Scientist: The target is a multi-sensor hybrid histidine kinase from Nitratidesulfovibrio, possibly a single domain of it, and the design is a 74-residue minibinder.

Target sequence: MTTPTAAPLPSATVLIVDDAAPNRALLLLLLRDTPLRCMEADSGHAALRIFREHPVDLVLMDVVMPDMDGTDTVRAMREEERLLGRPPVPIVALTAHDRHEDLRRCTEAGCNGLLTKPISRQDLMSTIAAHLAG

Starting binder sequence: SLDIDRVRIVFKGWEGATLVDVEIKGNLVIAIFRFKSGKIKEKTVDMSDYDIDDDDLTLQWVVQKVAEWIKENA

The predicted pose of the binder on its target:
């Protein structure tokens, strides 16, 4: 008996938000050979536009972006969901520091999880899988 | 050890600087970028300064050093 067919996972779209192209390229390399479809945003504004216009199943959000605080972007995504009656999309914050203040700010903004850079492929894959399963 | 082809994939596509060339010599990653000003500059990252033996993590660390340097020189 193989896995049930009632809950397919291969259609998942991941939005990667980071203002540095090499950081986005690195995440794409870590996710190579997966059924995930990745969309990229280089700013909070671009992320919000994509989030509104496309079906996104999970967001990887770099919360340290110079021209828009990533937590402000998360708050805006949550407000968009509230106003439109959409179920919340899992948002995983990517941060340089594992500090209590960073965790608190991310949680208060509406993040569902947090990964501390540098991010191992194993941790990235298991985190995405856990949130998509829910 | 870190694969030069993976380094090239990650280093292409910067909006503020264009990769001209990159190579690995021993523990050194030597990257040459052309900036929008037209200036060509070289950054060398010594991977021995990072003491974790994992190619994916080392690549992330190298990318961080180059990104910081590109921001300083943009």
């Amino acid at each position: 008996m193989t896995t049930p067919t009632a809950a397919p996972l291969p259609s998942a779209t991941v939005l990667i938000v980071d203002d540095a192209a090499p950081n986005r390229a690195l995440l794409l390399l870590l996710l190579r050979d997966t059924p995930l479809r990745c969309m990229e945003a280089d700013s909070g504004h671009a992320a919000l536009r994509i989030f509104r216009e496309h079906p996104v199943d999970l967001v990887l959000m770099d919360v340290v972006m110079p021209d828009m605080d990533g937590t402000d972007t998360v708050r805006a995504m949550r407000e968009e969901e509230r106003l439109l009656g959409r179920p919340p999309v899992p948002i995983v914050a990517l941060t340089a520091h594992d500090r209590h203040e960073d965790l608190r700010r991310c949680t208060e903004a509406g993040c569902n999880g947090l990964l501390t850079k540098p991010i191992s492929r194993q941790d990235l894959m298991s985190t995405i899988a856990a949130h998509l399963a829910g | 050890s870190l694969d030069i082809d993976r380094v090239r994939i990650v280093f292409k596509g910067w909006e503020g600087a264009t990769l001209v060339d990159v190579e690995i010599k021993g523990n050194l990653v030597i990257a040459i970028f052309r900036f929008k000003s037209g200036k060509i500059k070289e950054k060398t990252v010594d991977m021995s300064d990072y003491d974790i033996d994992d190619d994916d993590l080392t690549l992330q660390w190298v990318v961080q050093k180059v990104a910081e340097w590109i921001k300083e020189n943009a």

What is the site like?

Colleague: Every structure and effect on binding here is a computed estimate, not a measurement. The site centers on a target helix carrying A21, P22, A25, L26, L29 and L30, next to a loop with P118, I119 and S120. It is largely nonpolar, with the charged R24, R32 and E40 nearby. The binder faces it with two helices and the loop after the first.

Scientist: In the first trial, does the variant with L to F at position 59 represent an improvement in binding?

Colleague: No, it is a predicted regression. L59, in the binder's second helix, rests against the target's L26. With phenylalanine there is no reliable bound arrangement to inspect, so it is only an inference that the rigid ring fits poorly.

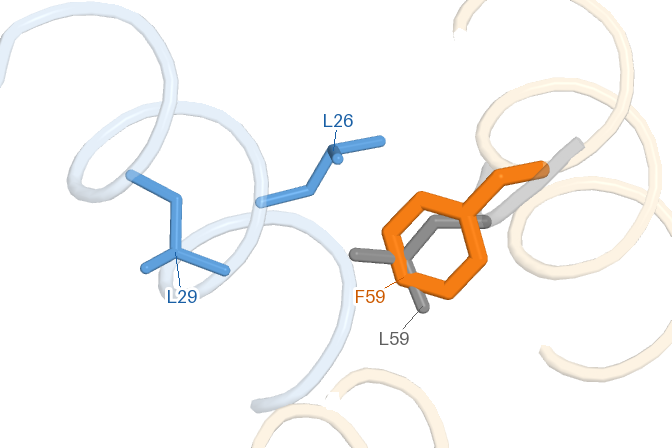
L to F at binder position 59, with the old side chain in gray, the new one in orange and the target's L26 and L29 in blue. Each close-up shows one of several predicted models, with close polar atoms joined by dashes; only those that persist from model to model count as bonds in the text.

Scientist: What happens to affinity when L to Y at position 59 is introduced?

Colleague: Predicted affinity falls. The leucine that meets the target's L26 again gives way to a ring, now with a hydroxyl, and the binder's placement is again uncertain. Perhaps both aromatics are too bulky here.

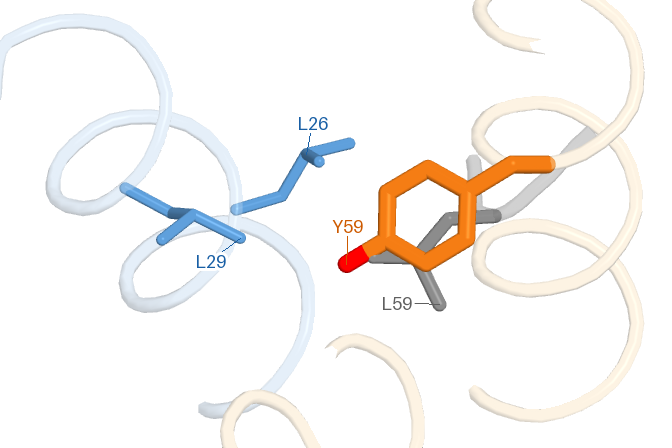
L to Y at binder position 59, beside the target's L26 and L29.

Scientist: Does the variant with V to A at position 10 hold on to the target more tightly?

Colleague: Seemingly not; its modelled grip loosens. V10, in the binder's first helix, touches the target's P22 and L29. The alanine variant has no dependable pose, but a lone methyl probably covers too little of that nonpolar surface.

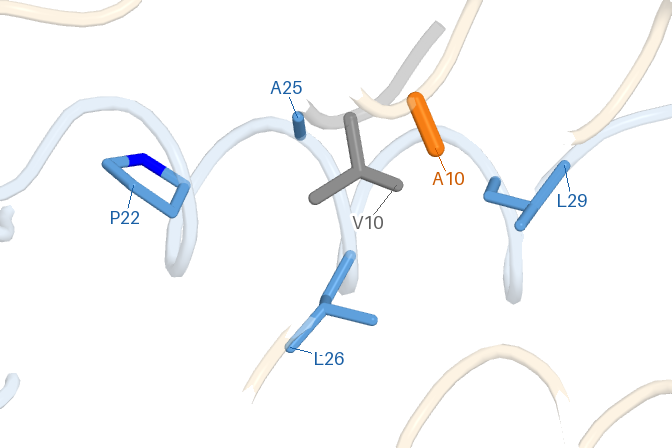
V to A at binder position 10, with the target's P22, A25, L26 and L29.

Scientist: Is I to Q at position 9 tolerated without loss of affinity?

Colleague: No, affinity is predicted to drop, and the starting design remains the running best. I9, in the binder's first helix, lies against the target's L29, while the glutamine variant cannot be placed with confidence. A polar amide is plausibly a poorer partner for leucine.

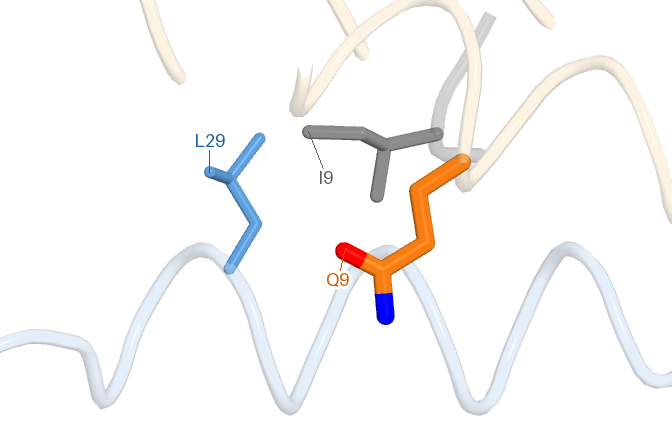
I to Q at binder position 9, next to the target's L29.

Scientist: Suppose someone swaps A to M at position 67. Would that be an upgrade for binding?

Colleague: Yes, a large predicted upgrade, and it becomes the running best. A67, in the binder's second helix, has no consistent contact with the target, whereas methionine reaches the target's P22. The binder's F11 now meets that proline too. Meanwhile its I9 leaves the target's L29, and its E15 is no longer near the target's similarly charged D42. The long, flexible side chain likely helps by enclosing the proline ring.

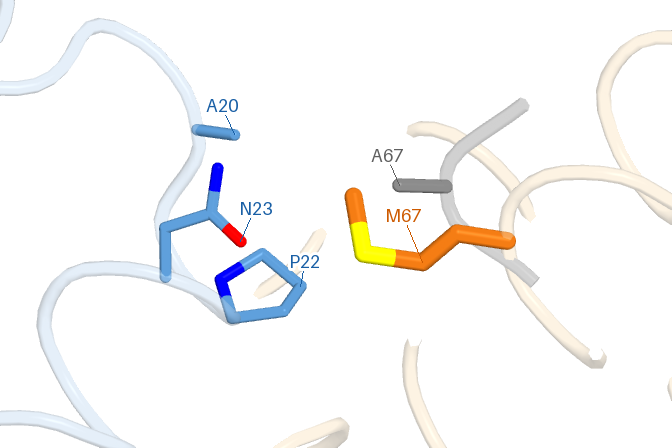
A to M at binder position 67, with the target's A20, P22 and N23.

Scientist: Does Q to W at position 60 bring about stronger binding than that of the running best?

Colleague: No, computed binding weakens. Q60, in the binder's second helix, touches the target's L26 and hydrogen bonds to the backbone of its I119. Tryptophan keeps L26 and adds the target's K117 and P118, but gives up that bond.

Elsewhere the binder's I9 and W61 meet the target's L29 and P118 respectively, and the binder's Q64 hydrogen bonds to the target's N23. A salt bridge from the binder's D56 to the target's R32 disappears. The added contacts apparently do not repay the polar ones lost.

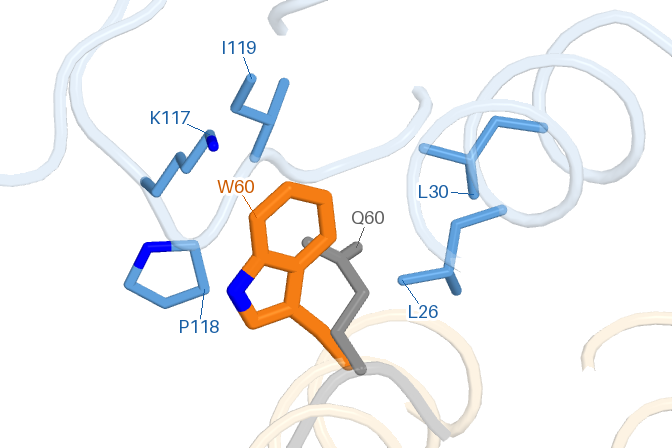
Q to W at binder position 60, among the target's L26, L30, K117, P118 and I119.

Scientist: Is the variant with V to W at position 63 an improvement in binding?

Colleague: No, the prediction is a regression. V63, in the binder's second helix, contacts the target's L26. Tryptophan touches the target's P22 as well, and the binder's Q60 picks up the target's P118. However, the binder's F11 and M67 both lose P22, which suggests the big ring displaces better-fitting neighbors.

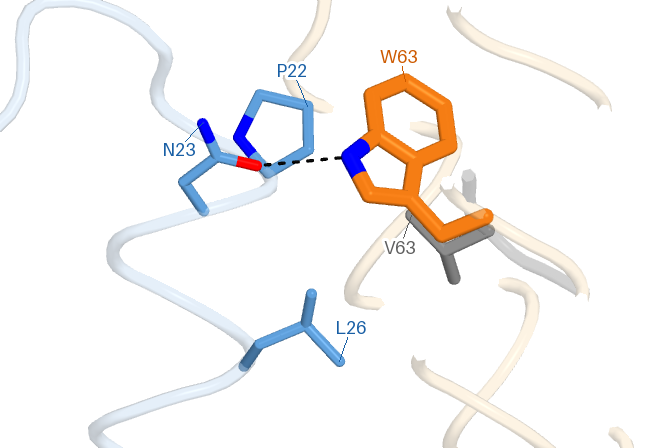
V to W at binder position 63, with the target's P22, N23 and L26.

Scientist: What happens to affinity with W to M at position 14?

Colleague: Predicted affinity rises, and the mutation joins M67 in the running best. Both side chains reach the target's P22 from the loop after the binder's first helix. The binder's F11 lets go of that proline, while its Q60 gains the target's P118. Methionine may mold to the proline better than a rigid ring, though the contacts leave this open.

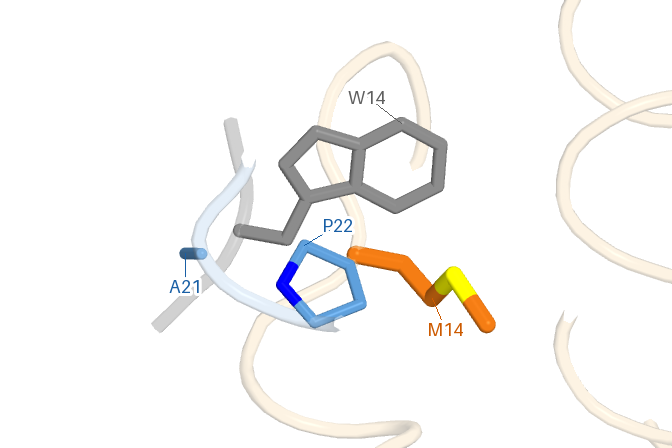
W to M at binder position 14, beside the target's A21 and P22.

Scientist: Does the binder hold on more tightly with Q to R at position 60?

Colleague: Seemingly not; its predicted grip loosens greatly. Glutamine sits against the target's L26 and P118 and bonds to the I119 backbone, while arginine yields no trustworthy complex. A longer, charged side chain may be unable to make that bond in such nonpolar surroundings.

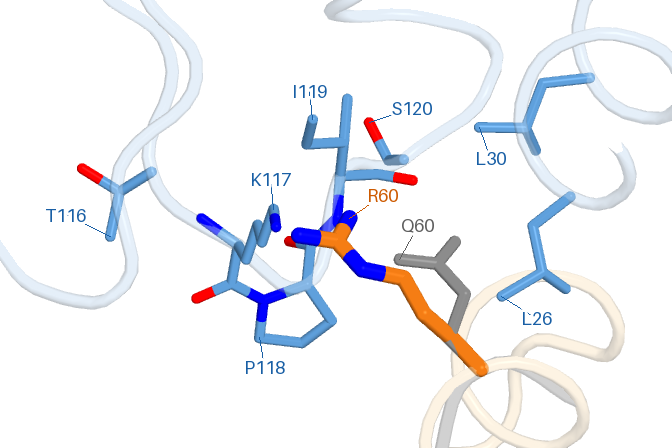
Q to R at binder position 60, laid onto the earlier design's pose, with target residues including L26, P118 and I119.

Scientist: Is L to T at position 59 tolerated without loss of affinity?

Colleague: No, much of the predicted affinity is lost. Leucine nestles against the target's L26, which threonine only grazes. The binder's R6 also loses contact with the target's R32, though the binder's F11 regains the target's P22. Taken with the aromatic trials, this suggests the position needs a nonpolar side chain of about leucine's size.

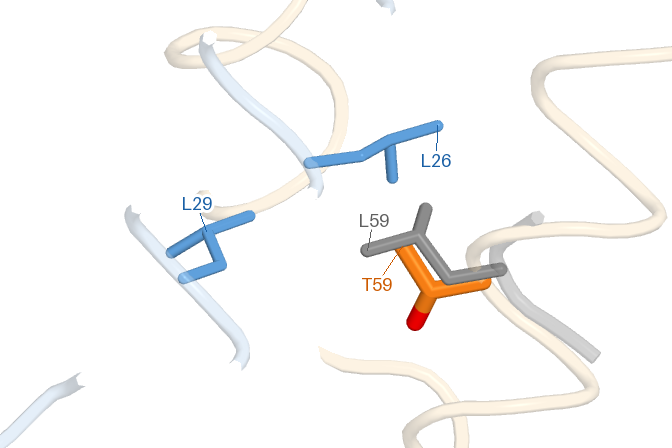
L to T at binder position 59, with the target's L26 and L29.

Scientist: Would swapping L to Y at position 57 be an upgrade?

Colleague: No, a predicted downgrade. From the binder's second helix, either residue lies along the target's P118, I119 and S120. The contacts do not explain the difference.

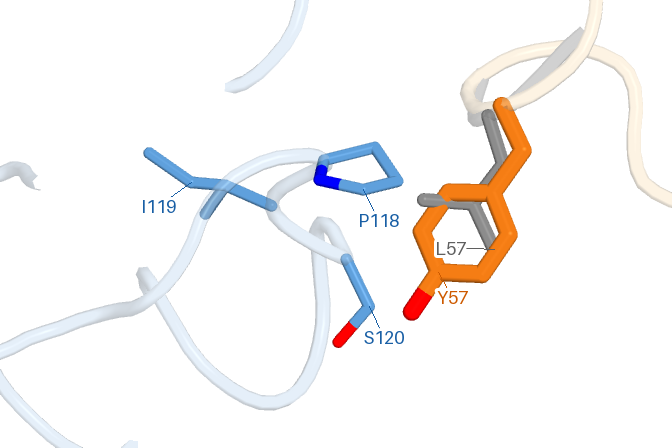
L to Y at binder position 57, alongside the target's P118, I119 and S120.

Scientist: Does R to D at position 6 give stronger binding than the running best?

Colleague: No; computed binding roughly matches it, so arginine stays. R6, in the binder's first helix, touches the target's L29 and R32, putting positive charges close together. Aspartate keeps L29 and forms a salt bridge with R32, but the binder's D56 loses its own bridge to that arginine. One bridge may simply replace the other.

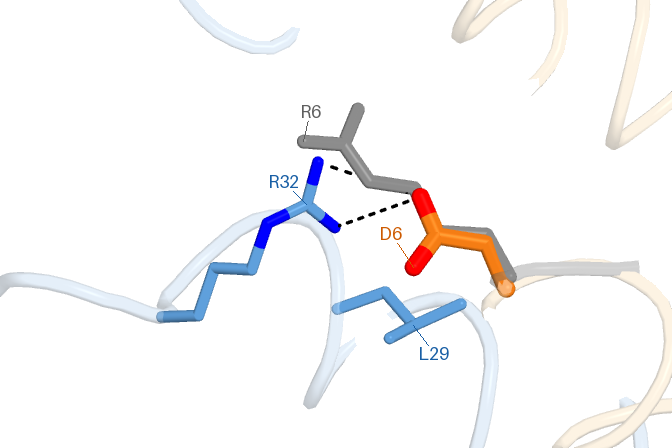
R to D at binder position 6, with the target's L29 and R32.

Scientist: Does M to F at position 14 represent an improvement in binding?

Colleague: No, it is modelled as a regression. Both residues touch the target's P22, so the contacts offer no reason. Still, phenylalanine and tryptophan each trail methionine here, which hints that flexibility suits this loop position better than a ring.

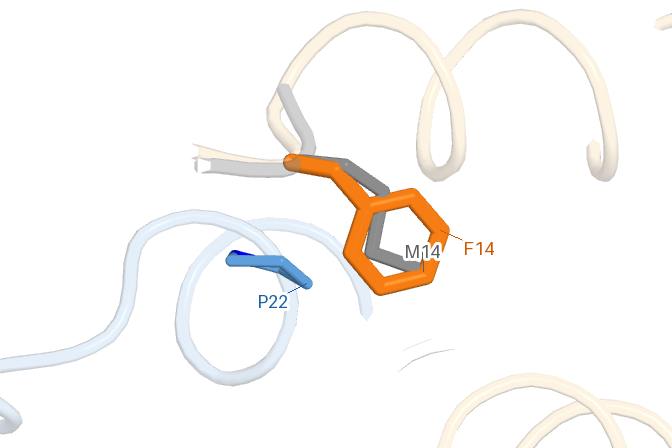
M to F at binder position 14, next to the target's P22.

Scientist: What happens to affinity when Q to L at position 60 goes in?

Colleague: Predicted affinity falls steeply. Where glutamine engages the target's L26, P118 and I119, leucine leaves the bound arrangement unresolved. Its side chain cannot hydrogen bond, and with tryptophan and arginine also faring worse, glutamine's bond to the I119 backbone looks important.

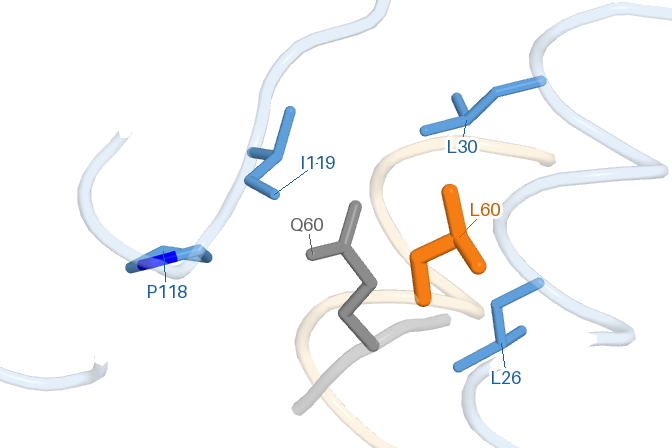
Q to L at binder position 60, among the target's L26, L30, P118 and I119.

Scientist: Does the variant with G to R at position 13 hold the target more tightly?

Colleague: Seemingly yes, by the prediction, and it becomes the running best. G13, in the binder's first helix, only brushes the target's A21 and P22. Arginine lies against A21 and forms a salt bridge with the target's E40, although it also approaches the target's positive R24. The binder's I9 regains the target's L29, and the binder's D56 loses its bridge to the target's R32. The new charge pair and packing presumably outweigh those costs, and arginine also generally favors a helix more than glycine does.

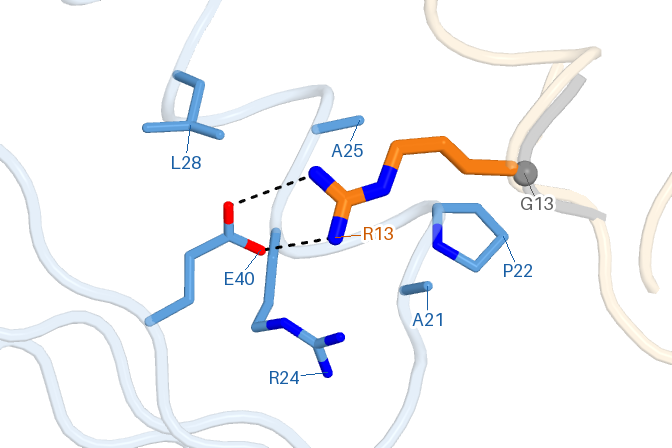
G to R at binder position 13, with target residues including A21, P22, R24 and E40.

Scientist: Is D to N at position 5 tolerated without loss of affinity?

Colleague: Yes, with predicted affinity about unchanged, though it is not carried forward. Neither residue at this spot in the binder's first helix keeps hold of the target. The bridge from the binder's D56 to the target's R32 returns, without evident benefit.

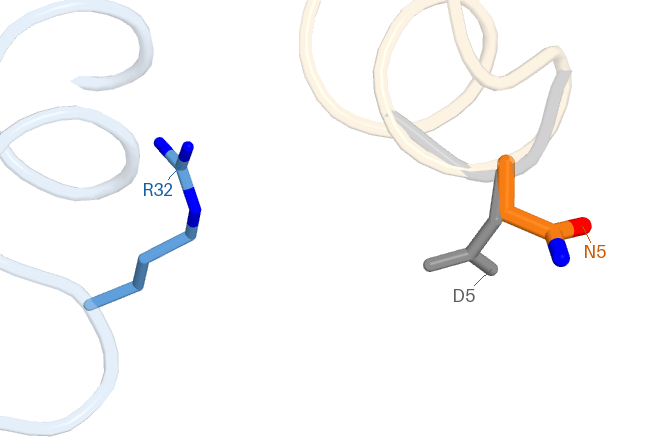
D to N at binder position 5, with the target's R32.

Scientist: Suppose someone swaps E to D at position 15. Would that be an upgrade?

Colleague: No, the prediction is more of a wash, and glutamate stays. E15, in the binder's loop, hydrogen bonds to the backbone of the target's A21 and leans on A21 and P22. The shorter aspartate keeps only the bond, which suggests that this packing adds little.

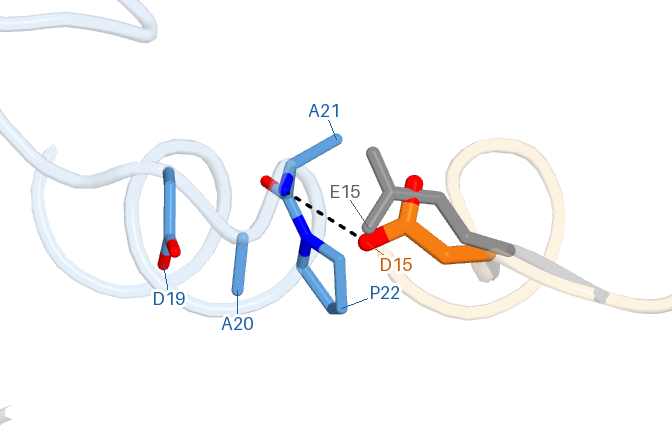
E to D at binder position 15, beside the target's D19, A20, A21 and P22.

Scientist: Does A to Q at position 74 bring about stronger binding?

Colleague: No; expected binding is about level with the running best, which stands. This is the binder's C-terminal residue, and neither side chain makes lasting contact with the target.

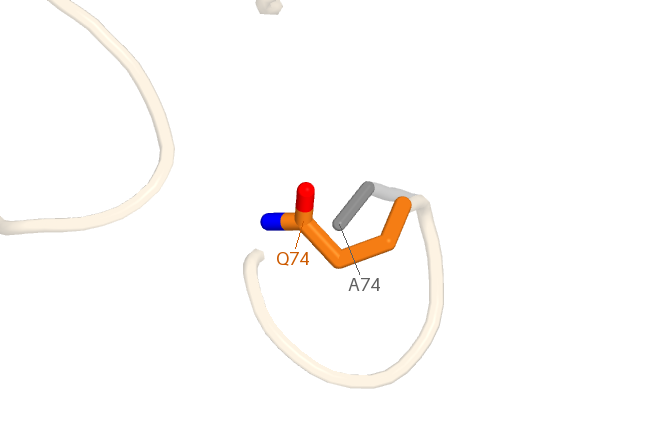
A to Q at binder position 74, with no target residue near enough to draw.

Scientist: Which design ranks best overall?

Colleague: The one combining A to M at position 67, W to M at position 14 and G to R at position 13. It is predicted to bind far better than the start, and its interface is modelled with confidence.

Its sequence is: SLDIDRVRIVFKRMEGATLVDVEIKGNLVIAIFRFKSGKIKEKTVDMSDYDIDDDDLTLQWVVQKVMEWIKENA

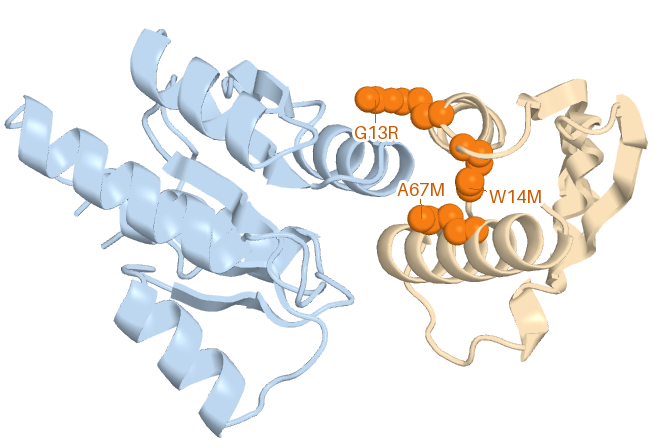
The whole final complex, with the target in pale blue, the binder in pale orange and the side chains that differ from the start as orange spheres.

Scientist: So what does this target want from a binder?

Colleague: The predictions favor well-fitted nonpolar side chains along the target's helix. Methionines at binder positions 14 and 67 suit the target's P22, while the binder's V10, L59 and V63 cover the target's L26 and the binder's I9 meets the target's L29. At the target's loop, they favor leucine at binder position 57 and especially glutamine at 60, which bonds to the I119 backbone. Arginine at binder position 13, paired with the target's E40, is favored too.

They disfavor aromatic rings at binder positions 14, 57, 59, 60 and 63, even where these add contacts. They also argue against shrinking the binder's V10, making its I9 or L59 polar, and every tested replacement of its Q60. The mutations tried at binder positions 5, 6, 15 and 74 make little predicted difference, including those that add or move a salt bridge to the target's R32.